Mutating a nanobody against the mycobacterial immunity factor for TNT

The target is the Mycobacterium immunity factor for TNT: MTERIEVSARLAEWARSGGWGVSKAEDGRAMFWKEGGQLQYLLGRNGDGWFVITHLERSGPEFLVVAAPSMETVERYFFGDFGSSVRWHRRLPDVREPFSREELAPGFSLATRTFDGVENRMALIDSGGAVVAVSGKDVLRGTGRLVRLSVYVSATVDDIVGSFLDPEGKPLFSLR

The starting binder is a 112-residue nanobody: EVQLVESGGGLVQAGGSLRLSCVASGITSGFTRAAWYRQPPGNERDWVATITSVRTYYADSVKGRFTVSRDNAKNTLYLQMNSLEPEDTATYYCWDAPSQIWGQGTLVTVSS

Residues are numbered sequentially along each chain, not by an antibody scheme. The site comprises a target helix carrying D158, D159, G162 and L165, and the following loop, with D166, P167, E168, K170 and P171. At the helix, the binder's R33 and Y57 engage D159, and its Q100 hydrogen-bonds to the L165 backbone. The binder's Y37, W47, W95 and W102 meet the loop.

All structures and binding effects here are computed, and none has been tested experimentally. Each mutant is made from the best design so far, the incumbent, and compared with it. Mutations are always in the binder.

1. If R33→Y + Y57→R were built, would it beat the starting design? Probably not; it is predicted to fall short, so the start remains the incumbent. In CDR1, R33 forms a salt bridge with the target's D159, whereas Y33 hydrogen-bonds to R10 and D158 and leans against the helix. In CDR2, R57 takes over the salt bridge. The binder settles differently, however, and its Q100 loses the bond to L165. Moving the charge may disturb more than it gains.

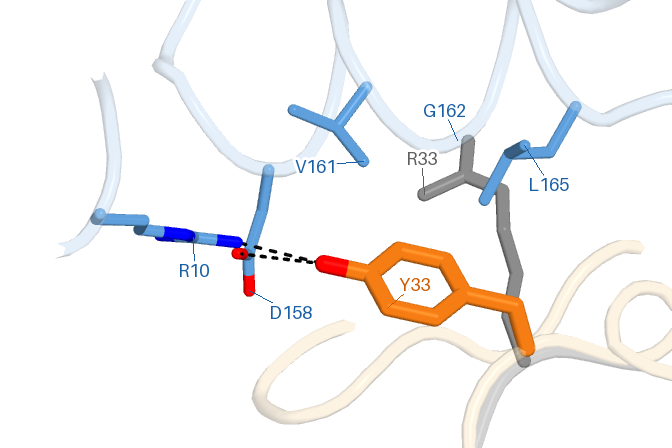
R33→Y near target R10, D158, G162 and L165, with the old binder laid onto the new pose (old side chain gray, new orange, target residues blue). The close-ups each come from a single predicted structure, whose polar contacts are dashed; the text counts only contacts that most of the models share.

2. Does Y57→V + W95→M cost any binding? Yes, the predicted loss is large, and the incumbent stands. Y57 touches the target's D159 and P171, while W95 in CDR3 covers L165, D166 and P167. The mutant cannot be placed reliably. Removing both aromatic rings plausibly leaves too little contact surface, but their effects cannot be separated.

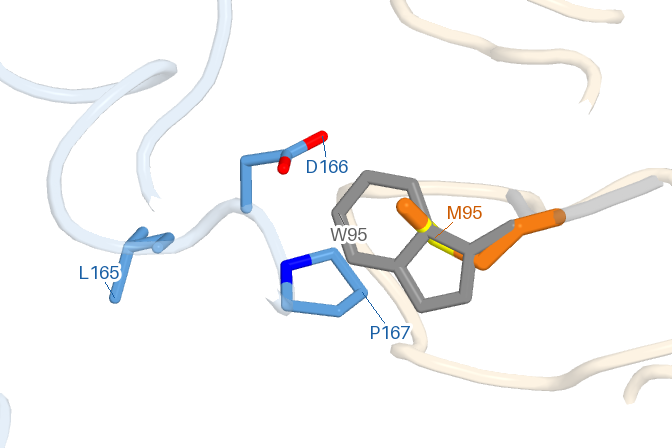
W95→M beside target L165, D166 and P167, with the mutant laid onto the earlier pose.

3. Would you expect R33→F + Q100→F to help engage the target? Yes, modeled binding improves, and this mutant becomes the incumbent. F33 gives up arginine's salt bridge to lie against the target's D159, G162, S163 and P171. Glycine has no side chain, so G162 leaves a flat patch that can receive a ring. In CDR3, F100 trades a backbone hydrogen bond for contact with the target's R90, L92 and L165. Burying nonpolar surface seems to outweigh the lost polar bonds, though neither mutation can claim sole credit.

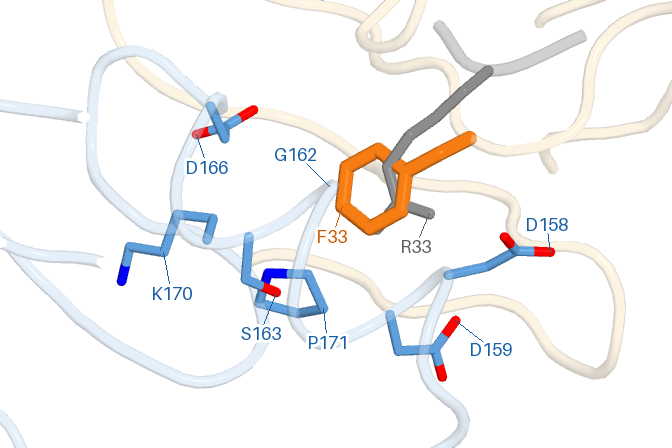
R33→F among target residues including D159, G162, S163 and P171.

4. Would T50→V + Y57→V be worth keeping? No, predicted binding declines sharply, so it is dropped. Both CDR2 residues rest against the target's P171 in the incumbent. The mutant docks elsewhere, with V50 against P106 and V57 just grazing S127. Since valine is about the size of threonine, losing the ring at 57 is a reasonable suspect, although the hydroxyl at 50 could also matter.

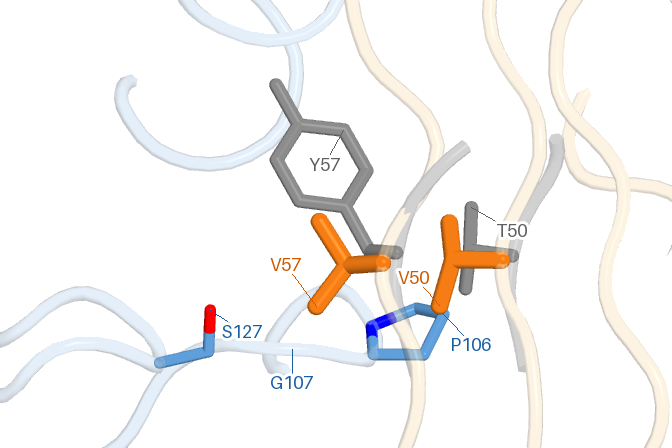
T50→V + Y57→V near target P106, G107 and S127, with the old binder laid onto the new pose.

5. Would a T52→S + R55→H + Y57→F mutant outdo the incumbent? Yes, it is predicted to, and all three CDR2 mutations carry forward. S52 keeps threonine's hydrogen bond to the target's D159, and H55 adds another where R55 had no lasting contact. F57 touches D159 as well as P171, and the unchanged S53 gains a hydrogen bond to D158. Compact donors appear to suit the D159 carboxylate.

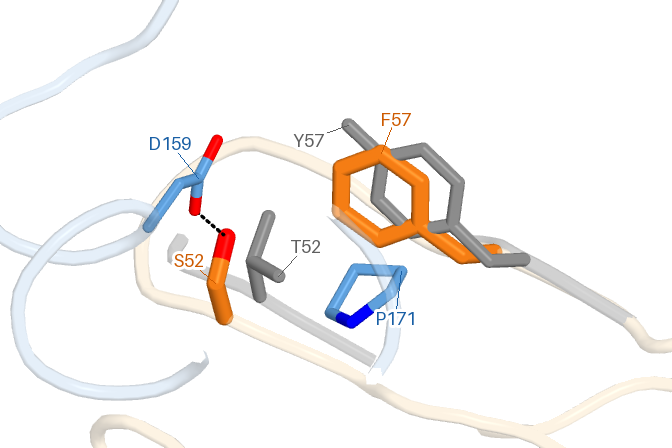
Y57→F and T52→S beside target D159 and P171.

6. Is there a binding penalty for F33→Y + W95→Y? Yes, a large one is predicted, and the incumbent stays. Y33 hydrogen-bonds to the target's R10 and D158 but loses phenylalanine's contact with D159 and P171. Y95 bonds to the L165 backbone and still touches P167, but covers less of the loop than tryptophan. The binder's Y37 also loses its bond to the E168 backbone. The new hydrogen bonds apparently fail to repay these losses.

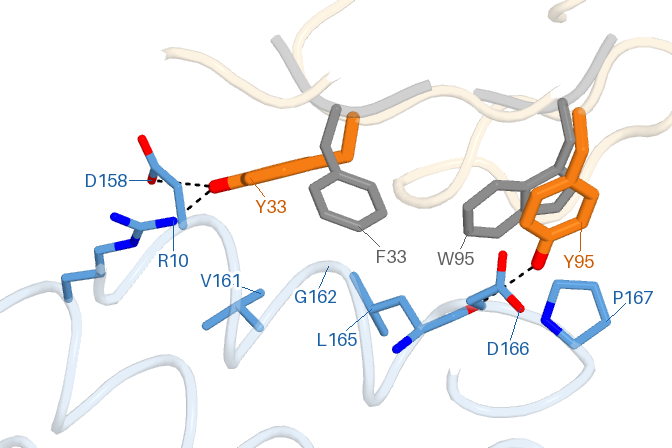
F33→Y + W95→Y with target R10, D158, G162, L165 and P167.

7. Should S52→R + S53→A help the binder engage? No, it is expected to hinder engagement severely, and it is discarded. The two serines hydrogen-bond to the target's D159 and D158, respectively, and the mutant finds no convincing placement. Arginine complements the acids in charge but may be too bulky for position 52, while alanine has no hydroxyl to offer D158.

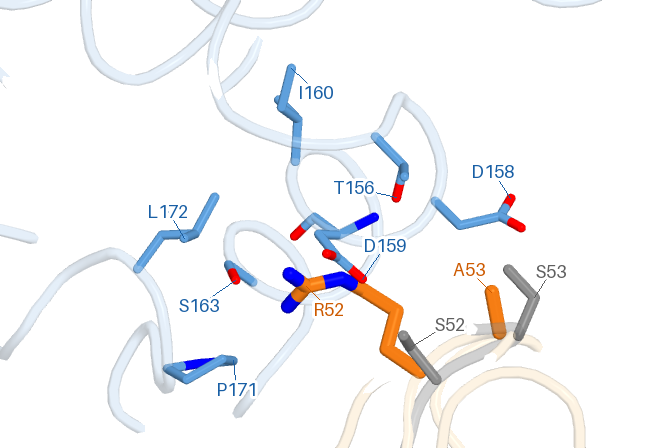
S52→R + S53→A near target D158 and D159, with the mutant laid onto the earlier pose.

8. Does S52→R + V54→D + F100→Y merit adoption? No, computed binding falls steeply, leaving the incumbent in place. The docking is too uncertain to yield new contacts. Arginine again replaces the serine bonded to the target's D159, while D54 brings negative charge near an acidic patch, where valine only brushed T156. Either could be responsible, so little can be concluded about adding a hydroxyl to the ring facing R90, L92 and L165.

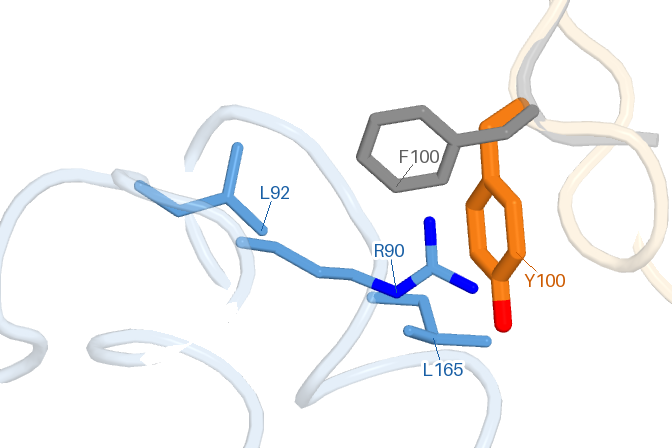
F100→Y beside target R90, L92 and L165, with the mutant laid onto the earlier pose.

9. If S53→R + V54→A were built, would it beat the incumbent? Most likely, yes; predicted binding improves, and it becomes the new incumbent. Where serine offered a hydrogen bond, R53 lies along the target's D158 and forms a salt bridge with it, despite approaching the positively charged R10. A54 gives up only a glancing contact with T156. The salt bridge is the likelier source of the gain, though it is not tested alone.

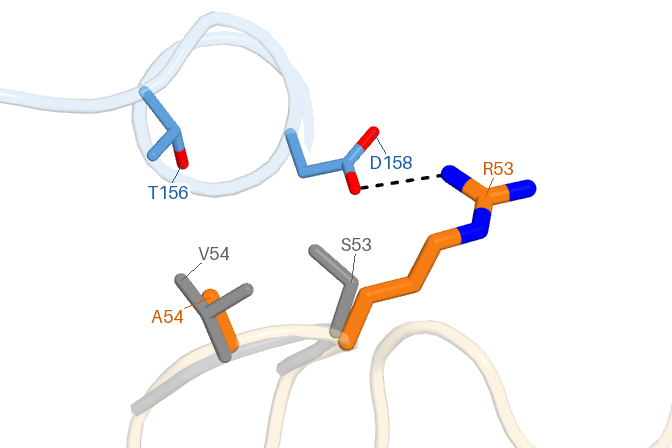
S53→R + V54→A near target T156 and D158.

10. Does S52→T + F100→Q sacrifice any binding? No, predicted binding holds about level, and without a gain the incumbent stays. Both mutations restore starting residues. T52 preserves the hydrogen bond to the target's D159, whereas Q100 only skims R90 and L165, which phenylalanine covers along with L92. Unless the changes offset each other, the ring at 100 seems dispensable here, hinting that F33 mattered more in mutant 3.

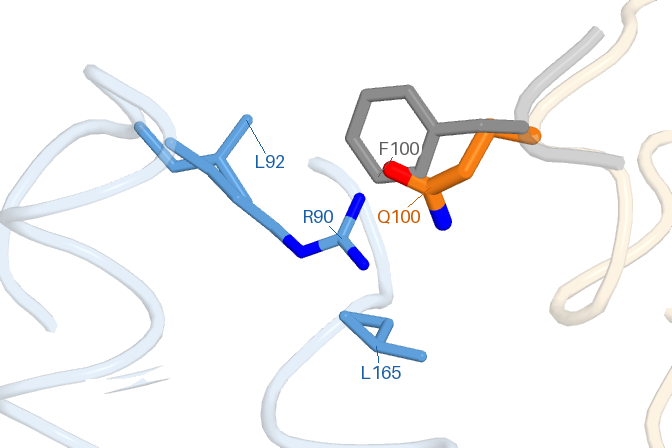
F100→Q beside target R90, L92 and L165.

11. Would you expect F33→W + F57→Y to aid engagement? No, the prediction is much weaker binding, so both phenylalanines stay. W33 keeps the target's G162 and P171 and also reaches D158 and D159. Y57 keeps its contacts and adds a hydrogen bond to D159, while the binder's T50 loses touch with P171. Crowding is possible, but the contacts do not explain so large a drop.

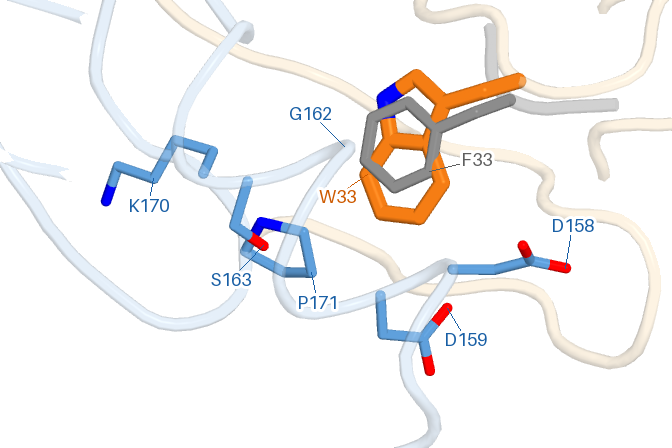
F33→W among target D158, D159, G162 and P171.

12. Would F33→I + T50→V + R53→H be worth retaining? No, modeled binding is far poorer, and the incumbent remains. The original residues hold the target's G162, P171 and D158. The mutant docks in another arrangement, with I33 against F99, V50 faintly touching L140 and H53 lacking a steady partner. Giving up a flat ring and a salt bridge together may leave too little to anchor the original site.

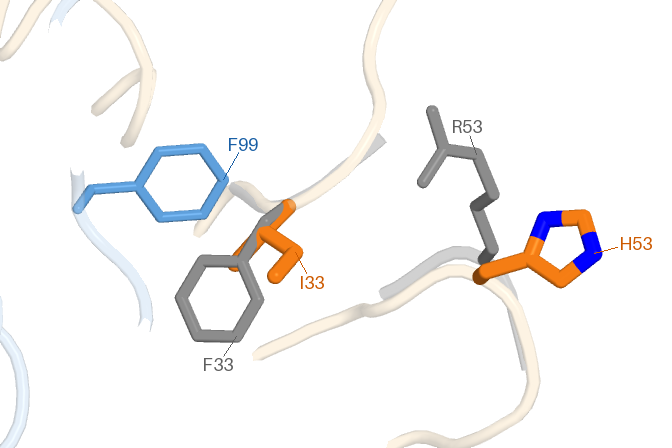
F33→I and R53→H with target F99 drawn, and the old binder laid onto the new pose.

13. If F33→W + A35→F were made, would it surpass the incumbent? Probably not; it is predicted to fall far short and is set aside. In CDR1, F33 fits against the target's G162 and P171, and A35 lightly touches D166. No dependable pose emerges once both are enlarged, which suggests that the added bulk prevents close approach.

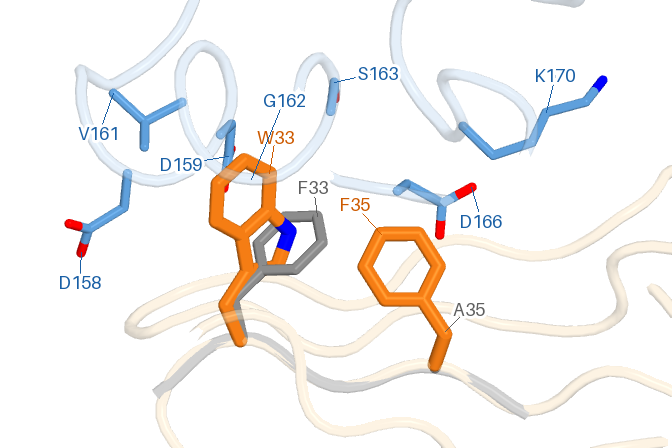
F33→W + A35→F near target G162, S163 and D166, with the mutant laid onto the earlier pose.

14. Does S52→G + F57→H cost binding? Yes, heavily by prediction, so the incumbent is kept. Glycine removes the hydroxyl that bonds to the target's D159. H57 forms its own hydrogen bond there and still touches P171, but the binder moves: its H55 lets go of D159 and its F33 leaves P171. The residues around D159 seem to depend on one another for positioning.

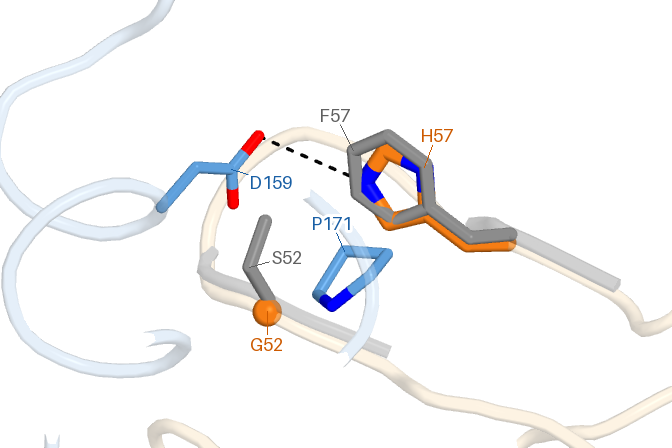
F57→H and S52→G beside target D159 and P171.

15. Should F33→L + F57→Y improve engagement? No, it is expected to impair it greatly, and the incumbent stands. The two phenylalanines share the target's P171, and the mutant has no trustworthy pose. Leucine is hydrophobic but lacks a flat face to lay against G162 and P171. Tyrosine at 57 permits docking in earlier designs, so leucine is the stronger suspect, though both may contribute.

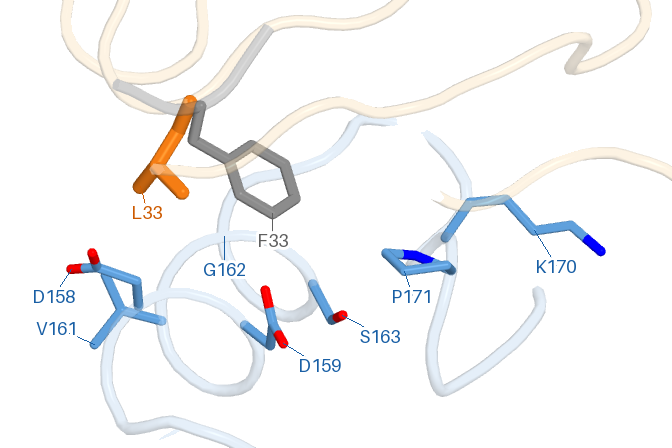
F33→L near target G162 and P171, with the mutant laid onto the earlier pose.

The best design overall is mutant 9, carrying R33→F + T52→S + S53→R + V54→A + R55→H + Y57→F + Q100→F. Its interface is modeled with confidence, and it is predicted to bind far better than the start.

Its sequence is: EVQLVESGGGLVQAGGSLRLSCVASGITSGFTFAAWYRQPPGNERDWVATISRAHTFYADSVKGRFTVSRDNAKNTLYLQMNSLEPEDTATYYCWDAPSFIWGQGTLVTVSS

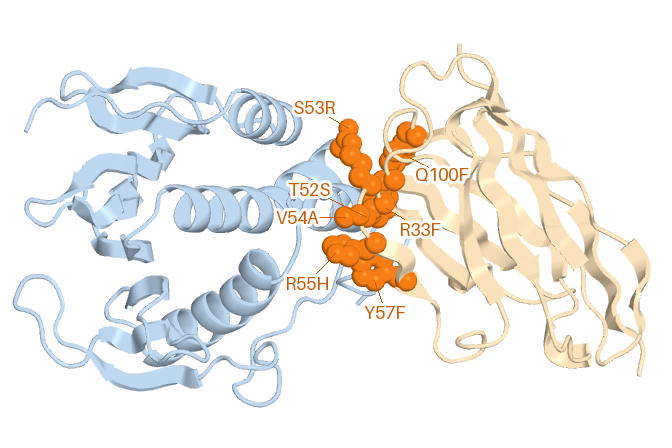
The whole final complex, with the target pale blue, the binder pale orange and side chains that differ from the start as orange spheres.

What does this target want from a binder? The predictions favor phenylalanine at binder positions 33 and 57, around the target's G162 and P171, with T50 alongside. For the target's acids, they favor compact donors to D159 (serine or threonine at 52, histidine at 55) and an arginine at 53 reaching D158. The binder's W95 and framework residues Y37, W47 and W102 line the target from L165 to P171, although the framework three are never varied. Position 100 appears to accept either phenylalanine or glutamine.

The predictions disfavor mutants that put tyrosine, tryptophan or an aliphatic residue at 33, remove the ring at 57, shrink W95, enlarge A35, or place arginine or glycine at 52. Because every mutant combines mutations, these preferences are inferences. Across the set, a close fit appears to count for more than an extra hydrogen bond.